Mutating a minibinder against glycine reductase

The target was a protein annotated as glycine reductase, from Pseudomonadota, and the sequence used may be a single domain of it. The binding site was made mostly of loops, combining a stretch rich in aromatic residues and prolines with several positively charged side chains.

Target sequence: MEPVRYVERLNEKYQSLGFPPYQWTINEHAPLTPLEKPLGACRVSMLTTSGASCRGEPGFDPDARNDLRLDAVPSDWPADGFEINDNYYDHTDANADINCQFPIERLRELAADGVIGSVAPRLWSGFMGRIYKRQATLEKAAWLADELKEDGVDLLILVPACPLDHQTAGLVARTVEEAGIPTVCVSTGRDLSAQVKPPRTVFVNFPMGNAFGRPEDRAQQRRILTDALELAASGTTPGELVDLPYDWGEPVTVFFKETTREYQLKK

Starting binder, a helical design of 74 residues: SDLTDDELEDRANWVENIKEDSPVKDKMSKEIWDLYYAMKKEKDLEKKKEIVKELFKKLNEFYKEEEEEEKKKQ

Structure prediction before any mutation:
């Protein structure tokens, strides 16, 4: 099954509403910081852009623009303790099982099994607010890199959710990598990730919102997470994008927010 | 054809991204930038909508010209 052409579809959608073509970030080269330790000695953190907040905290604003909010999530937070607010991907399955998009339980299991050395004390959730301001993104990512250094993080896994988040996550990954911390993105938007060119990407041809598969499919979730870790451990090519071989088993549906806005260029 | 308040806000935000990030922003005319700053200063919502409609007309013309220039380089 061919990957969805998100860039083309999004440009066509927004041009039909009267916008000029969106100017996506396209990079020719990627940074790469080698992972200095075996995975079994690495402290690993994870970031998602899914719009997930810890219950008890304010929810994300699903209509926000350029919202750079980024929450620290205790790494032992319960998987059923999240609320998702996002209008730009189908989060039905992530609502049922956050591990579809933020495999916090699978990551703890990998640490308990010695696949990684430990889970960092803080995981991260944010960067979901339709962030178009690239310089502000880079500055917030530099701040994140300092927080990751404070926690002793050796590797950051990034899991973008909606289409624009794939550019945002790629920019964050590049900045964190340039600051000396290896990164890997788990992408469901192949063309979006390829053009922004983060240091390392595994691509899963699943719907956005299902980067790690279906609810309760622990084996699939763990396998994808392990594939990302293996690329981080062994990858030597800056900007490498690895197509994972998993099959969704049905057409990948594309979720676009229905808009009532209309820019009547033909009128 | 009148812009809704939400459509005005979406267009204004789109233009902010151009100002910060567009690789072709330095090619944009003084007229486009004059409209941008007029939009930023205007407090009357209906007048602001008229400014934004003209701004987007010019932006769409600009990007069509940019597309044609890129084709000539190929």
């Amino acid at each position: 099954m061919e990957p969805v052409r998100y860039v083309e579809r999004l440009n066509e959608k927004y041009q039909s509403l009267g916008f000029p073509p969106y100017q996506w970030t396209i990079n020719e080269h990627a940074p790469l910081t080698p992972l200095e330790k075996p995975l079994g000695a690495c402290r690993v953190s994870m970031l998602t852009t899914s719009g997930a907040s810890c219950r008890g905290e304010p929810g994300f604003d699903p209509d926000a623009r350029n919202d750079l909010r980024l929450d620290a999530v205790p790494s032992d937070w319960p998987a059923d303790g999240f609320e998702i607010n996002d209008n730009y991907y189908d989060h039905t399955d992530a609502n049922a099982d956050i591990n579809c998009q933020f495999p916090i339980e699978r990551l703890r299991e990998l640490a308990a099994d010695g696949v990684i050395g430990s889970v960092a004390p803080r995981l991260w959730s944010g960067f979901m607010g339709r962030i178009y301001k690239r310089q502000a993104t880079l500055e917030k990512a530099a701040w994140l890199a300092d927080e990751l250094k404070e926690d002793g993080v050796d590797l950051l896994i990034l899991v973008p959710a909606c289409p624009l988040d794939h550019q945002t996550a790629g920019l964050v990954a590049r900045t964190v990598e340039e600051a000396g911390i290896p990164t890997v993105c788990v992408s469901t938007g192949r063309d979006l990730s390829a053009q922004v060119k983060p240091p390392r990407t595994v691509f899963v041809n699943f719907p956005m919102g299902n980067a790690f598969g279906r609810p309760e499919d622990r084996a699939q979730q763990r396998r994808i997470l392990t594939d990302a870790l293996e690329l981080a451990a062994s990858g030597t090519t800056p900007g490498e994008l690895v197509d994972l071989p998993y099959d969704w088993g049905e057409p990948v549906t594309v979720f676009f927010k229905e808009t009532t806005r209309e820019y009547q260029l033909k009128k | 054809s009148d812009l809704t308040d939400d459509e005005l806000e979406d267009r204004a935000n789109w233009v902010e991204n151009i100002k910060e990030d567009s690789p072709v922003k330095d090619k944009m005319s003084k007229e486009i930038w004059d409209l941008y700053y007029a939009m930023k200063k205007e407090k009357d919502l209906e007048k602001k909508k008229e400014i934004v409609k003209e701004l987007f007309k010019k932006l769409n013309e600009f990007y069509k010209e940019e597309e044609e220039e890129e084709k000539k380089k190929q």

All structures and outcomes described here were computed rather than measured. Each variant was made from the working design, the best one so far, and compared with it.

At the start, binder helices 1 and 3 met the target. Binder W14 and F56 lay against target F19 and P20, while acidic residues of helix 1 formed salt bridges with target R65, K133 and R134.

1. L59V underperformed in silico. Binder L59, in helix 3, had only grazed target P20, and the variant could not be placed on the target with confidence. Valine is shorter and less suited to helices than leucine, so it may have loosened the local packing. The starting design was kept.

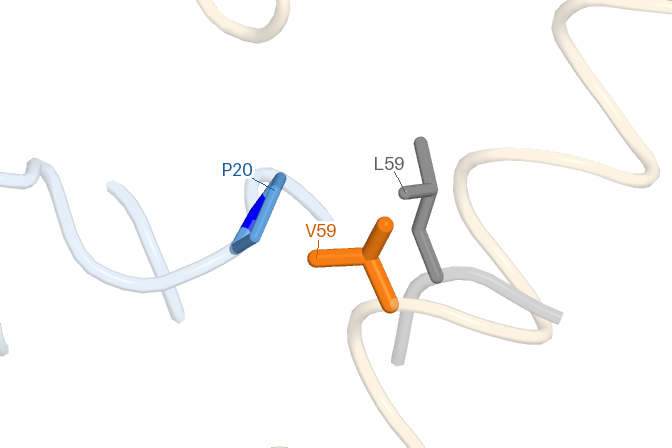
L59V near target P20, with the old side chain in gray, the new one in orange and target residues in blue. Dashes in these pictures mark polar contacts in a single prediction; the description keeps to bonds found in a majority of the models.

2. W14E was predicted to bind worse and was dropped. The large ring of binder W14, in helix 1, had covered target F19 and P20, whereas glutamate gave no reliable binding pose. A charged side chain was probably a poor partner for this nonpolar surface.

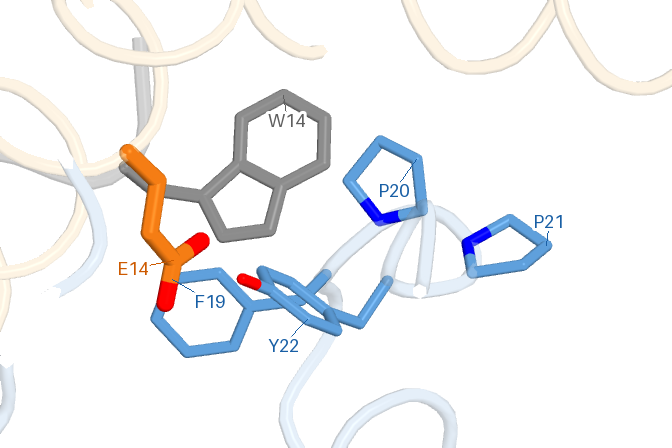
W14E laid onto the earlier design's pose, beside target F19, P20, P21 and Y22.

3. With D6N/E7R/D10L, a weaker binder was expected. Of these helix 1 residues, only D10 had a steady contact, a salt bridge to target R65, and the variant's placement was uncertain. Removing three acids and adding an arginine plausibly suited the basic site poorly, though no one mutation could be blamed.

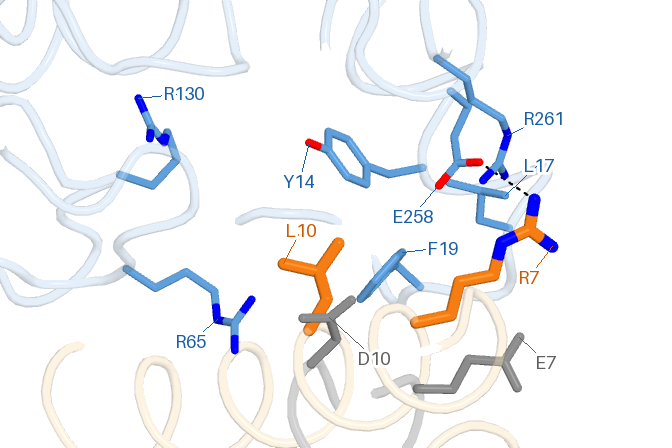
D10L and E7R, with target residues including R65, R130 and R261.

4. R11Y/E16N/F56V was predicted to bind more weakly, and no dependable pose emerged. Binder R11 had hydrogen-bonded to the backbone of target L17 and touched target F19, while binder E16 had no steady partner. Binder F56, in helix 3, had rested on target F19 and P20. Either of the two contacting residues might have been missed.

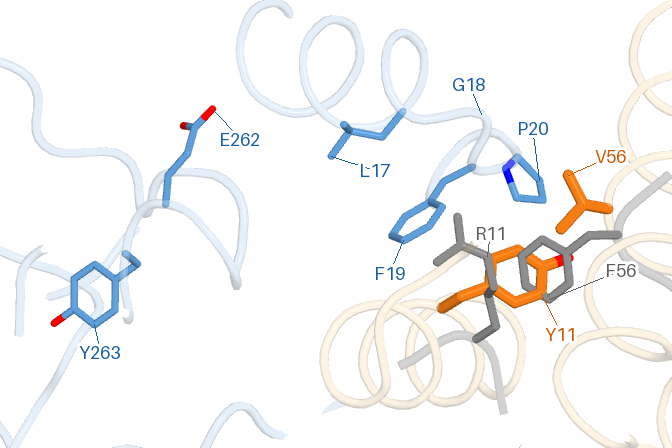
R11Y and F56V near target L17, G18, F19 and P20.

5. D6E also underperformed in silico, leaving the binder's position unresolved. Binder D6, early in helix 1, had made no steady contact, and glutamate kept its charge. The contacts did not explain this result.

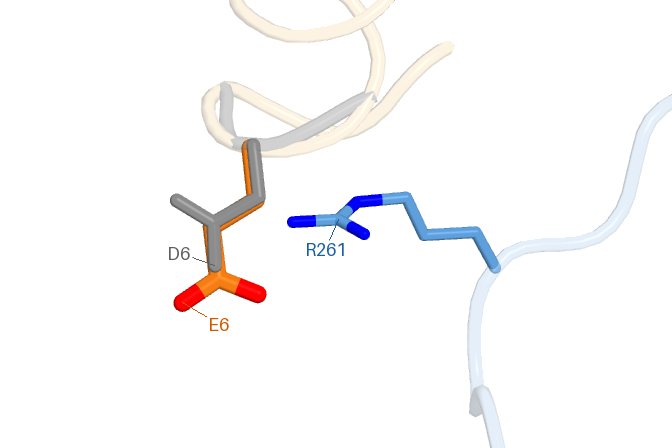
D6E laid onto the earlier design's pose, near target R261.

6. F56D was expected to be a weaker binder and yielded no trustworthy pose. It replaced the ring lying against target F19 and P20 with a small acid. Together with variant 4, this suggested that the position needed nonpolar bulk.

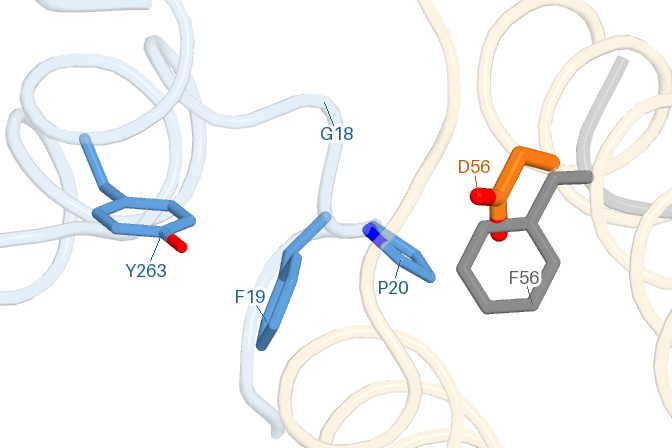
F56D beside target G18, F19 and P20.

7. E9N/E20I/N60D was predicted to bind worse, again without a clear placement. Binder E9 and E20 had formed salt bridges with target R65 and K133, which neutral replacements cannot make. Binder N60 had hydrogen-bonded to the backbone of target G18, and aspartate lacks its amide donor. Any of these changes could have mattered, and the starting design remained the working design.

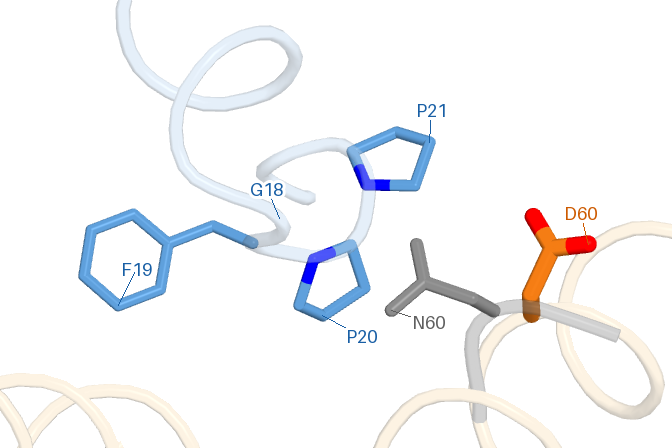
N60D near target G18, F19, P20 and P21.

8. E16D outperformed the starting design in silico by a large margin. Binder E16, in helix 1, had lacked a steady partner, but D16 hydrogen-bonded to target N66 and lay against target K133. The pose shifted: binder N13 gained contacts with target N66 and Y132, and binder W14 reached target Y22, while binder D21 lost a hydrogen bond to the backbone of target R134. The shorter acid may have let the helix settle into a better fit. This became the working design.

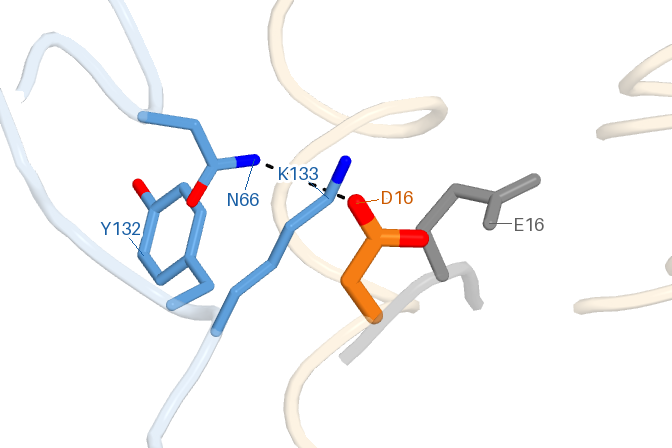
E16D with target N66, Y132 and K133.

9. D6E/D16E/N60D was predicted to bind far worse and could not be confidently positioned. In the working design, binder D6 formed a salt bridge with target R65, binder D16 met target N66 and K133, and binder N60 bonded to the backbone of target G18. Undoing E16D probably contributed, but both other mutations had also appeared in underperforming variants. The working design was retained.

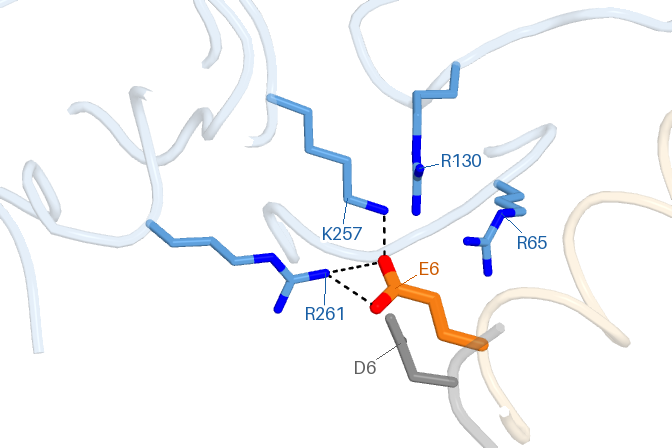
D6E near target R65, R130, K257 and R261.

10. D21N/K58L/Y63F was expected to be a stronger binder. At the end of helix 1, N21 traded a salt bridge with target R134 for a hydrogen bond. In helix 3, F63 lost tyrosine's hydrogen bond to target Q23 but lay against target P20, P21 and Q23. Position 58 had no steady contact before or after. Elsewhere, binder W14 and E20 gained hydrogen bonds to the target backbone, while binder R11 and D16 lost their bonds to target L17 and N66. The gain could not be assigned to one mutation, and all three were carried forward.

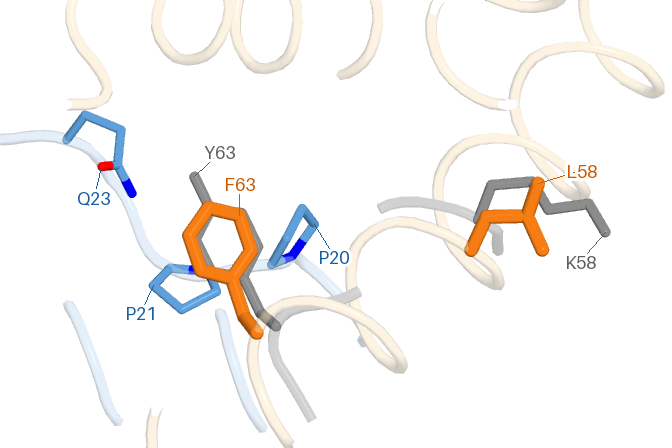
Y63F and K58L, with target P20, P21 and Q23.

11. K25S/D26Y/K72A performed about the same in silico and was not adopted. Binder positions 25 and 26, in a loop, and 72, in helix 3, had no steady target contacts in either form. Binder E20 lost some contact with target K133 and R134 at no evident cost.

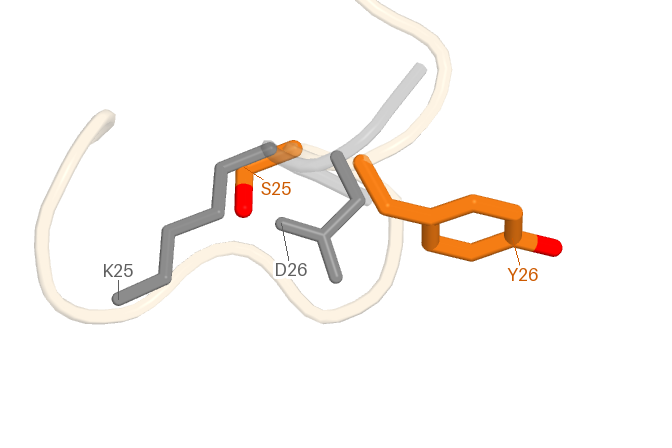
K25S and D26Y, with no target residue close enough to be drawn.

12. Predicted binding was likewise little changed by Y37K/E46D/K53D, so the working design stood. None of these positions, in helices 2 and 3, engaged the target. Binder D2 gained a salt bridge to target R261, perhaps offset by binder R11 approaching the same positive charge and by lost packing against target R65 and K133.

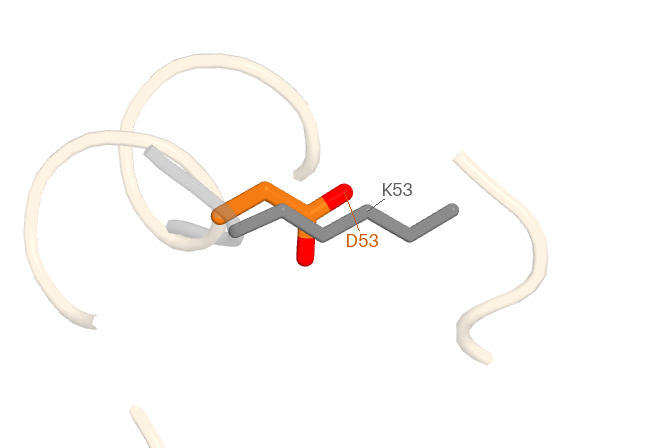
K53D, with no target residue close enough to be drawn.

13. D2N/D26Y/M28P was predicted to bind more weakly and was set aside. Binder D2, near the N-terminus, had made a backbone hydrogen bond with target R261 that N2 did not keep. Loop positions 26 and 28 made no steady contact, yet nearby binder S22 lost its hydrogen bond and packing with target Q23, hinting at a disturbed loop.

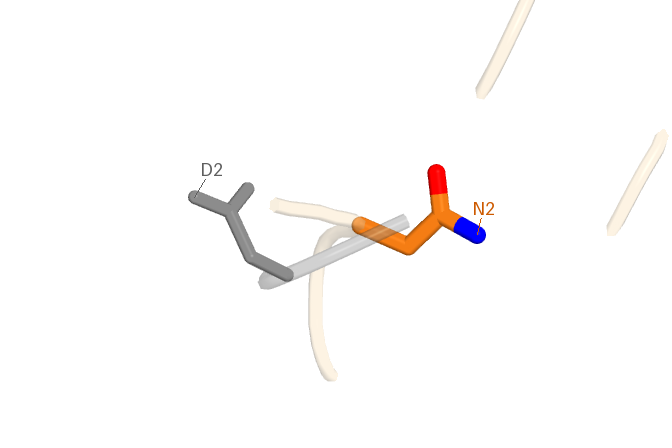
D2N, with no target residue close enough to be drawn.

14. M28P alone underperformed in silico and was also discarded. Neither side chain engaged the target, but binder S22 again lost its hydrogen bond to target Q23, while binder N21 gained packing against target R134. Proline restricts the backbone and may have reshaped the loop, which could also account for some of the loss in variant 13.

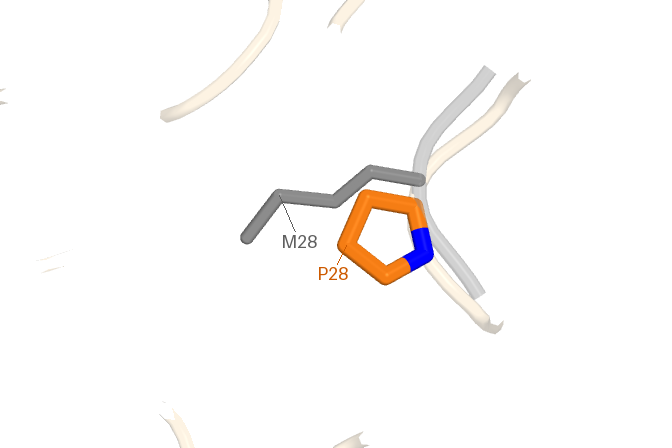
M28P, with no target residue close enough to be drawn.

15. K19M/N21D/K53D was predicted to bind more tightly and became the working design. The restored binder D21 lay against target R134 instead of hydrogen-bonding to it, and positions 19 and 53 had no steady contacts. Binder D2 and E20 gained salt bridges to target R261 and K133, although E20 lost other contacts with target K133 and R134. The more negative overall charge may have suited the basic site, but K53D had brought no gain as part of variant 12, and no mutation here was tested alone.

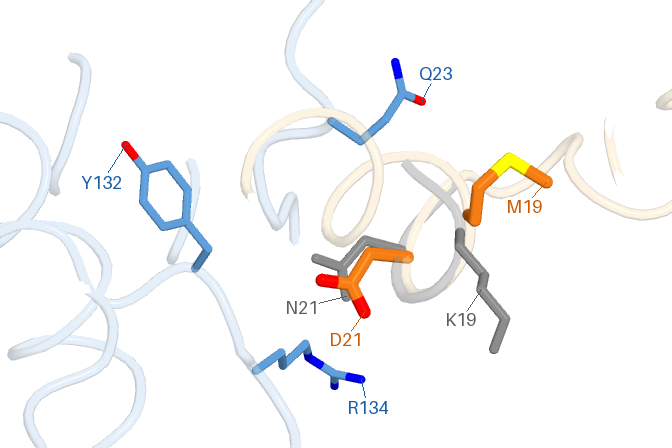
N21D and K19M, with target Q23, Y132 and R134.

16. F63Y was expected to bind about as well as the working design, which was kept. Binder F63 had rested against target P21 and Q23; tyrosine held the first contact and hydrogen-bonded to Q23. Binder D2 lost its salt bridge to target R261, and binder S22 its hydrogen bond to target Q23. Either ring appeared acceptable here.

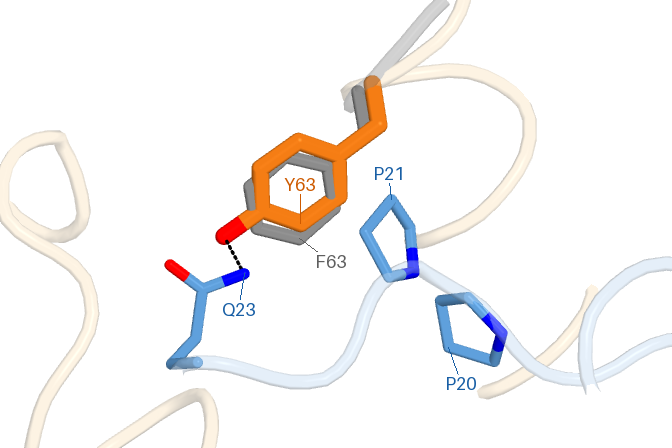
F63Y beside target P20, P21 and Q23.

The best design overall was variant 15, which carried E16D/K19M/K53D/K58L/Y63F relative to the start. It was predicted to bind far better than the starting design, with a confidently modelled interface.

Final sequence: SDLTDDELEDRANWVDNIMEDSPVKDKMSKEIWDLYYAMKKEKDLEKKKEIVDELFKLLNEFFKEEEEEEKKKQ

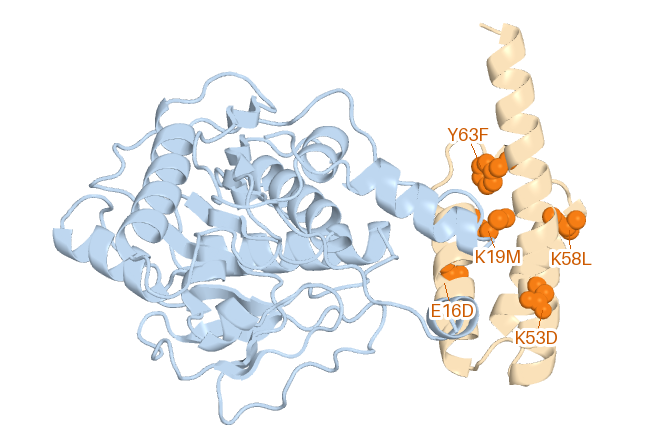
The final complex, with the target in pale blue, the binder in pale orange and side chains that differ from the start as orange spheres.

For this target, the predictions favored nonpolar cover over the target stretch from F19 to Q23. Binder W14 and F56 supplied large rings, supported by I18, L59 and either phenylalanine or tyrosine at position 63. Binder N13, N17, S22 and N60 added hydrogen bonds to target N66, Q23 and G18, though none was mutated alone.

Around that patch, the predictions favored acids facing the target's basic residues: binder D2 and E7 toward target R261, binder D6 and D10 toward target R65, and binder D16 and E20 toward target K133. Length mattered as well as charge, since aspartate was preferred to glutamate at binder position 6 and strongly so at 16. The predictions argued against acids at binder positions 14 and 56, valine at 59 and proline at 28 and, less certainly, against stripping acids from the target-facing side of helix 1.